# Designing a minibinder for pea Pi176

The target is disease resistance response protein Pi176 from Pisum sativum.

Target sequence: MGVFNVEDEITSVVAPAILYKALVTDADTLTPKVIDAIKSIEIVEGNGGAGTIKKLTFVEDGETKHVLHKVELVDVANLAYNYSIVGGVGFPDTVEKISFEAKLSAGPNGGSIAKLSVKYYTKGDAAAPTEEQLKSDKAKGDGLFKALERYCLAHPDYN

Starting binder: SEVEEILEAIRKIRRKARKLVSELLREAEDDGDEKKADEVYDAYREFFSRMNELMAFIRANSQ

Computed backbone of the complex, before any changes:
Amino acid sequence: MGVFNVEDEITSVVAPAILYKALVTDADTLTPKVIDAIKSIEIVEGNGGAGTIKKLTFVEDGETKHVLHKVELVDVANLAYNYSIVGGVGFPDTVEKISFEAKLSAGPNGGSIAKLSVKYYTKGDAAAPTEEQLKSDKAKGDGLFKALERYCLAHPDYN
Amino acid sequence: SEVEEILEAIRKIRRKARKLVSELLREAEDDGDEKKADEVYDAYREFFSRMNELMAFIRANSQ
């Protein structure tokens, strides 16, 4: 089993607590509103905390698909959120688990810094994720981030 | 100091720009004009990013 770690840092114009609220606390209701392709995010097991299983239903290439996320950590006080992809489409046979660790903090010049760590747990001696796969996955995450950040900007009364 | 005054002026411009951007994004949302919303948002993200870079350079070179 190999573990391949990718780290990223994204700045935001939005203050950390508000950004965390949009990306984590309210994500299940906001994300389907701001991204047409995402139809729903539903809790299928648990209460929203660690151990919760969420089913994300989306349309890709005209087909309805889903992915299962397991919540690993919700830490509002430290603005941290961890989850893993544990099932659904697009989970390649070569990958056992993909985990995400995110933390927000205040930027030195205002706004927020979001730090993301993504770990790909591969089966046996399977190869590392390709550059193309990593780029594609980053684009999807960036798209979600931008949609929710834009929502915050359009709604300055959102607390 | 002059450096601190310049940095504060930049922050004020960002706050004023953000307020206008918020109004434009809300209007685009109300109109269902996704293209306008994307264009305004992308422009502001780039502006914010470049202003933060400039502020960091100013601080680093004023010590």

All structures and outcomes here are computed predictions about the binding interface, not measurements.

## R45L

Suppose the binder carries R45L. Does it become a poorer binder? Yes, it is predicted to be poorer.

On the binder's second helix, R45 forms a salt bridge with target E149 and a hydrogen bond to the backbone of target T11. Leucine can make neither and rests against target V13 instead, while binder R18 gains a bond to the backbone of target L153. On its own, this exchange apparently does not repay what is lost. The starting sequence remains the working design.

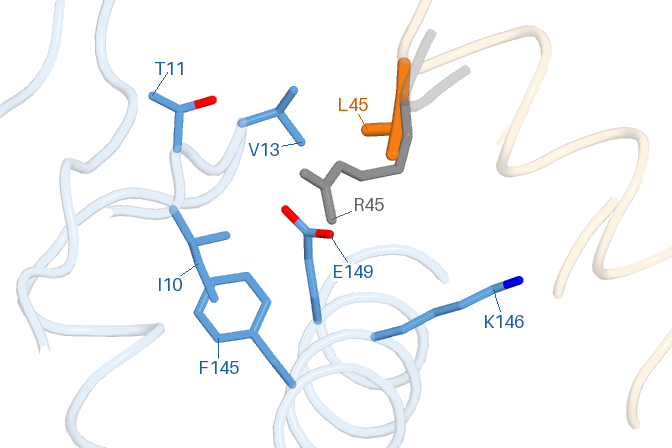
R45L near target T11, V13 and E149, with the old side chain gray, the new one orange and target residues blue. Here and below, any dashes link polar atoms that lie close in one sampled model; a bond that most other predictions lack is treated as absent in the text.

## S22R

Does S22R strengthen or weaken the complex? It is predicted to weaken it greatly.

S22, on the binder's first helix, hydrogen-bonds to the backbone of target L153 and lies against P156. With arginine, the binder cannot be placed reliably. A long, charged side chain may fit badly in this close approach to the target. The mutation is dropped.

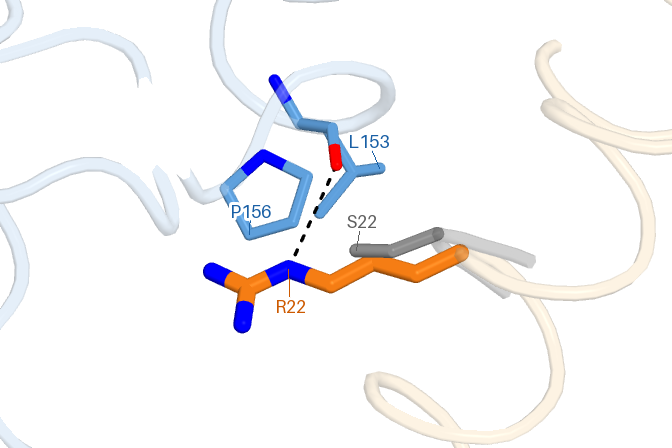
S22R beside target L153 and P156.

## D42N

Does the D42N variant bind more tightly or more loosely than the working design? More tightly, according to the prediction.

Neither aspartate nor asparagine at this second-helix position makes lasting contact with the target. The mutation removes a negative charge, and elsewhere binder D38 loses its salt bridge to target R150. The contacts do not explain the gain. D42N joins the working design.

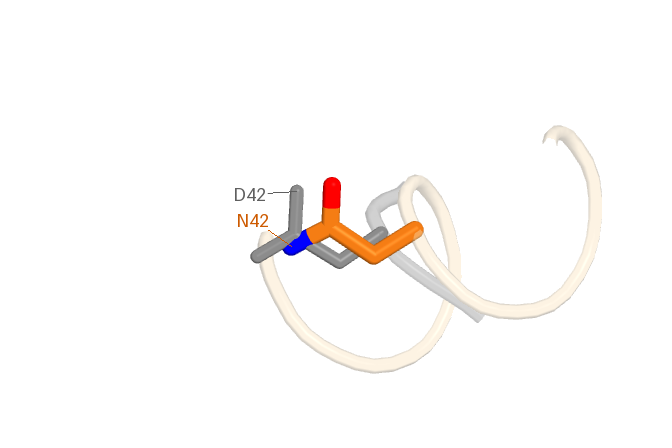
D42N, with no target residue near enough to draw.

## A37K+Y41H

With A37K+Y41H, would the binder be poorer? Yes, it is expected to be far poorer.

Both positions lie on the second helix. Binder A37 only grazes target R150, but Y41 lies across target K146, E149, R150 and L153, hydrogen-bonding to E149 and the K146 backbone. The mutant has no dependable placement. Histidine may cover this target helix less well, or lysine may repel R150, but the two effects cannot be separated. Neither mutation is kept.

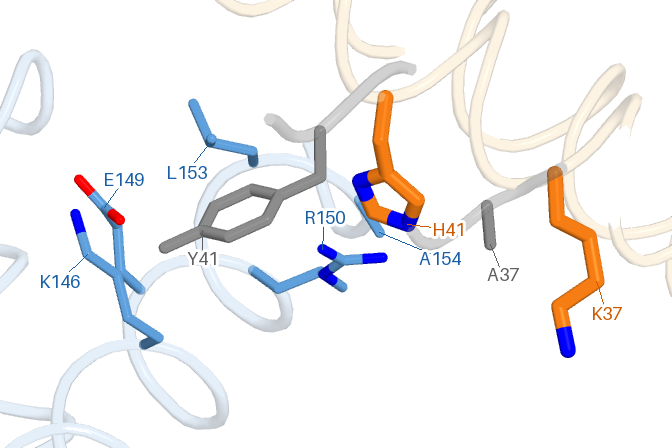
A37K+Y41H against target K146, E149, R150, L153 and A154.

## N52Y

Is the complex stronger or weaker with N52Y? The modelled complex is weaker.

On the second helix, N52 touches target N109 and makes a backbone hydrogen bond with it. Tyrosine reaches target T11, P108 and I113 instead. Binder R26 gains a salt bridge to target D157, among other new contacts, but binder R14, S22 and Y41 lose interactions with target N109, P156 and E149, respectively. The large ring may shift the whole interface. N52 stays.

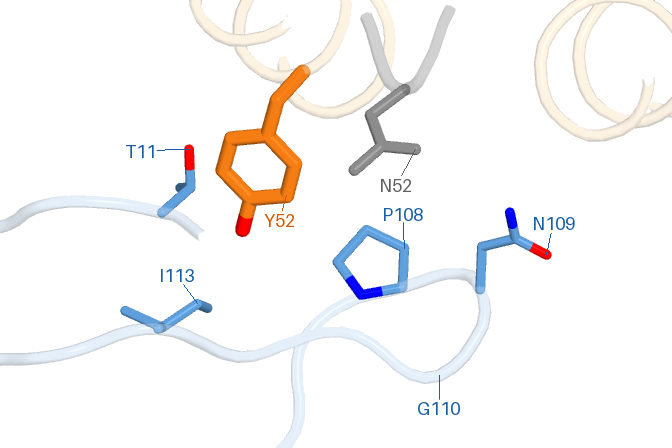
N52Y among target T11, P108, N109 and I113.

## R26T+A37Y

Would R26T+A37Y hold the target more tightly or more loosely? Much more loosely, the prediction says.

In the working design, first-helix R26 rests on target A154, and second-helix A37 brushes target R150. The mutant's position is too uncertain to assign new contacts. A large ring at 37 could crowd the interface, or threonine could fall short of A154. Both mutations are discarded.

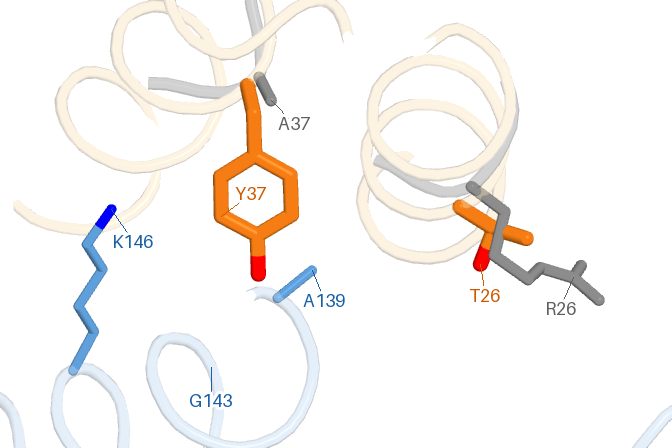
R26T+A37Y near target A139, G143 and K146, with the earlier binder overlaid on the new pose.

## S22R+E34D

Suppose S22R+E34D is present. Does binding suffer? Yes, predicted binding is far worse.

Beforehand, binder S22 meets target L153 and P156, and second-helix E34 forms a salt bridge with target R150. Afterwards, no trustworthy arrangement emerges. S22R has a similar effect alone, so this design says little about E34D. The working design is unchanged.

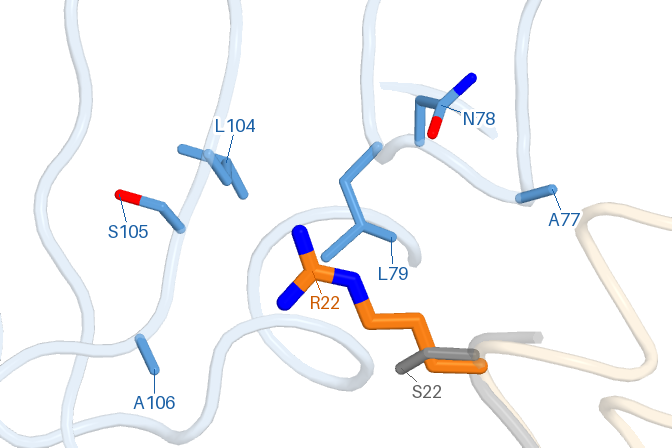
S22R near target A77, N78, L79 and L104, with the earlier binder overlaid on the new pose.

## R45K+N52T

Does R45K+N52T strengthen or weaken the complex? Neither, as predicted binding is about the same.

Binder K45 keeps the salt bridge to target E149 and touches V13, but lacks arginine's bond to the T11 backbone. Binder T52 sits against target P108 and hydrogen-bonds to N109. Elsewhere, binder R18 gains hydrogen bonds to the target backbone, while binder Y41 and R59 lose their bonds to target K146 and N109, respectively. Gains and losses seem to balance, and the pair is not adopted.

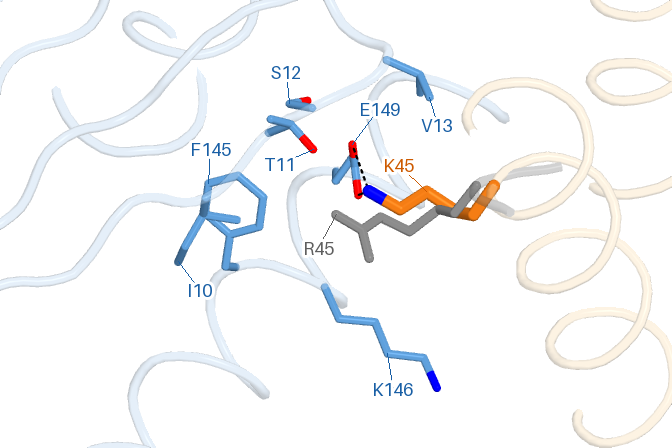
R45K near target T11, V13 and E149.

## R45V+N52T

Does the R45V+N52T variant bind more tightly or more loosely than the working design? It is computed to bind more tightly.

Binder V45 gives up arginine's polar bonds and only skims target V13 and E149. Binder T52 again meets target P108 and N109, a ring and an amide that suit threonine's methyl and hydroxyl groups. Binder F48 and M51 now also lean on N109, and binder R18 bonds to the target's L153 backbone, although binder Y41 and R59 lose the same bonds as before.

This design differs from the previous one only at 45, so valine is favored over lysine when T52 is present. Perhaps its compact shape lets the helix settle toward the N109 loop. Both mutations enter the working design.

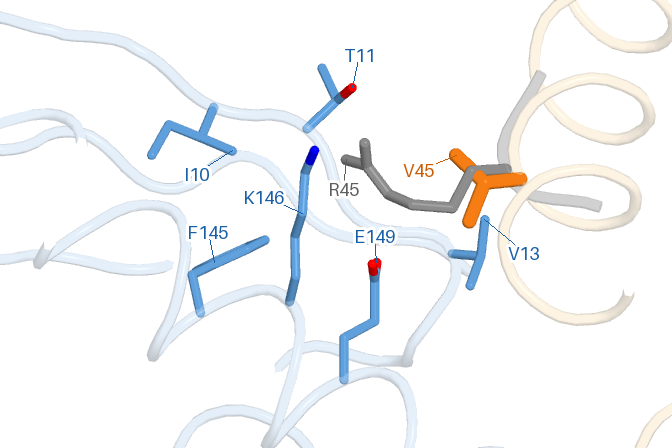
R45V near target T11, V13 and E149.

## L25Y+R26L

Would L25Y+R26L make this a poorer binder? Yes, a much poorer one in the prediction.

On the first helix, L25 nestles against target R150, L153 and A154, while R26 touches target A154 and H155. The mutant finds no convincing position. Tyrosine may be too large for leucine's place, though losing the arginine could also matter. Neither is carried forward.

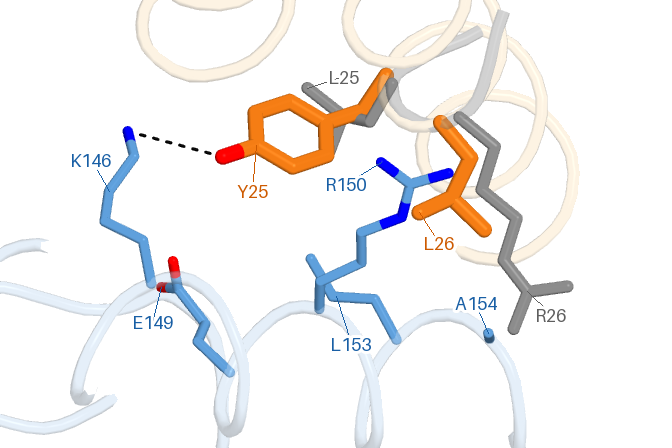
L25Y+R26L near target R150, L153 and A154, with the earlier binder overlaid on the new pose.

## E34D

Does E34D alone strengthen or weaken the complex? It sharply weakens the predicted complex.

Aspartate keeps the salt bridge to target R150 with a side chain one carbon shorter. Binder D38 gains salt bridges to target K146 and R150, and binder R14 bonds to target N109, while binder M51 loses its contact there. These contacts do not readily explain so large a drop, though the shorter reach might pull the binder out of position. E34 stays.

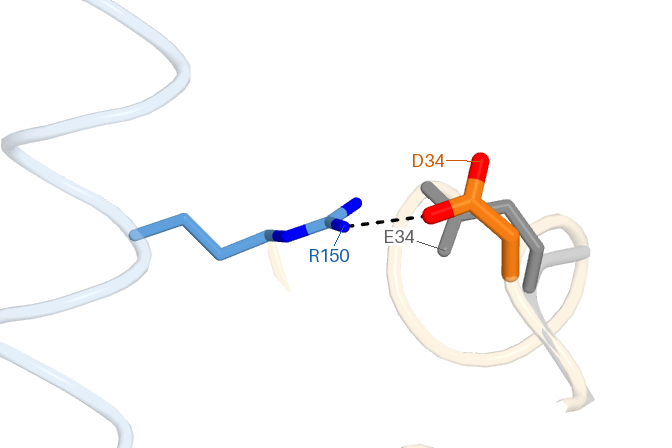
E34D beside target R150.

## R14H+S22I

Is binding tighter or looser with R14H+S22I? It is predicted to be tighter.

Both positions are on the first helix. Binder R14 rests on target N109, which histidine hardly reaches. At 22, isoleucine trades serine's backbone hydrogen bond for nonpolar contact with target L153 and still touches P156. Binder R18 moves its hydrogen bond from the backbone of target L153 to that of V13, while binder L25 and Y41 lose contact with target R150 and L153, respectively.

A better hydrophobic fit at 22 is a plausible cause, but neither mutation is tested alone. Both join the working design.

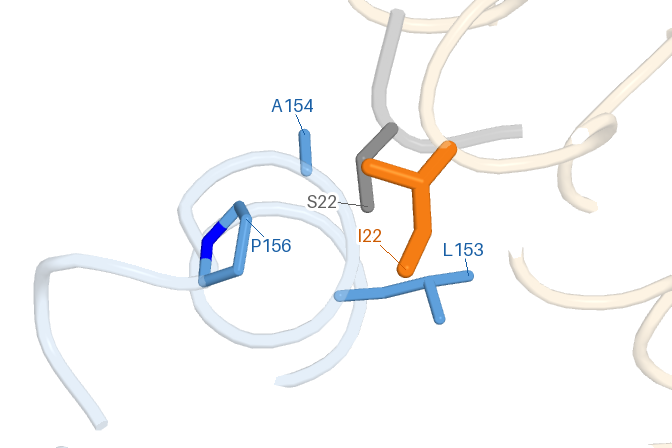
S22I beside target L153, A154 and P156.

## Y41F+V45Y

Suppose the binder has Y41F+V45Y. Is it poorer? Yes, its computed binding is far poorer.

Binder F41 still covers target K146, E149 and R150 and adds L153, but has no hydroxyl to bond with E149. Binder Y45 presses on target V13, which valine only skims, and bonds to the T11 backbone. Binder A37 also meets target R150. The missing hydroxyl, the bulk at 45, or both may outweigh the added contacts. The pair is dropped.

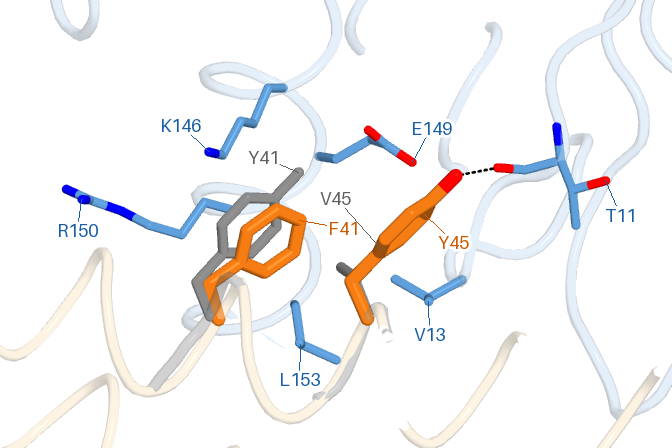
Y41F+V45Y among target T11, V13, K146, E149, R150 and L153.

## Y44Q

Does Y44Q strengthen or weaken the complex? It is expected to weaken it severely.

Second-helix Y44 spans target V13 and L153, hydrophobic residues from a loop and a helix. With glutamine, the binder's placement becomes uncertain. A flexible, polar amide probably cannot replace the broad ring on this patch. Y44 stays.

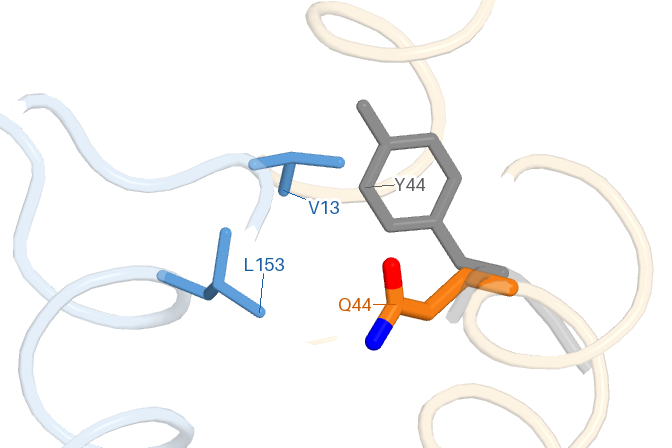
Y44Q beside target V13 and L153.

## E34Y+T52M

Does the E34Y+T52M variant bind more tightly or more loosely than the working design? It is predicted to bind far more loosely.

On the binder's second helix, E34 forms a salt bridge with target R150, while T52 rests on target P108 and hydrogen-bonds to N109. The mutant cannot be positioned with enough certainty to describe its contacts. Tyrosine lacks glutamate's negative charge, and methionine is longer than threonine and has no hydroxyl. Either change, or both, could unsettle the interface. Neither mutation is kept.

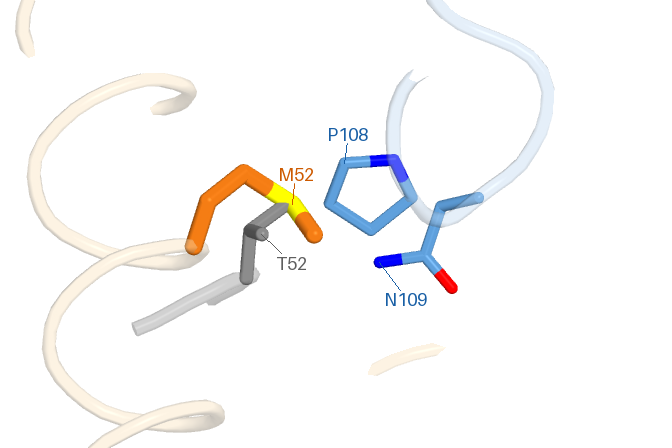
T52M beside target P108 and N109.

## The resulting binder

The best design overall carries R14H+S22I+D42N+R45V+N52T. It has a confidently modelled interface and is predicted to bind far better than the starting binder.

Final sequence: SEVEEILEAIRKIHRKARKLVIELLREAEDDGDEKKADEVYNAYVEFFSRMTELMAFIRANSQ

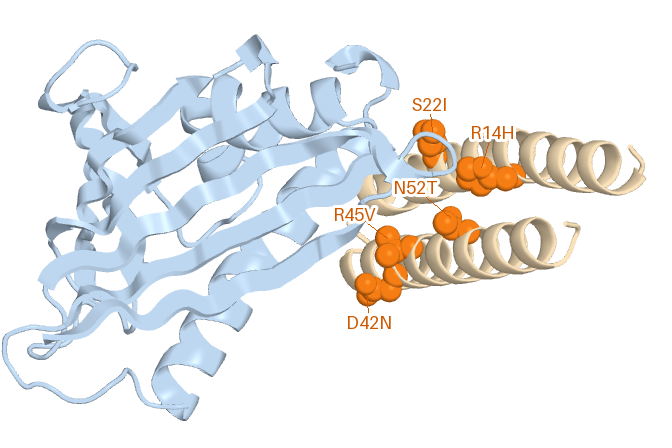
The final complex, with the target pale blue, the binder pale orange and the side chains that differ from the start as orange spheres.

## What Pi176 wants from a binder

The predictions favor nonpolar cover for target V13, L153, A154 and P156, supplied by the binder's aliphatic I22 and L25 and aromatic Y44. Alongside them, binder R18 and R26 hydrogen-bond to the target backbone at V13 and A154.

At the target's charged helix, they favor tyrosine at binder position 41, bonding to E149, and glutamate at 34, pairing with R150 as binder E29 also does. Around target P108 and N109, they favor a small, polar threonine at binder position 52, supported by F48 and M51 and combined with a compact valine at 45. Asparagine is preferred to aspartate at 42, despite making no steady contact.

The predictions argue against arginine at 22, aspartate at 34, glutamine at 44, tyrosine at 52 and R45L on its own. Tyrosines at 25, 34, 37 and 45, methionine at 52 and replacements for Y41 also fare badly, but only paired mutations test them. Extra salt bridges do not guarantee better predicted binding, and fit appears to matter more.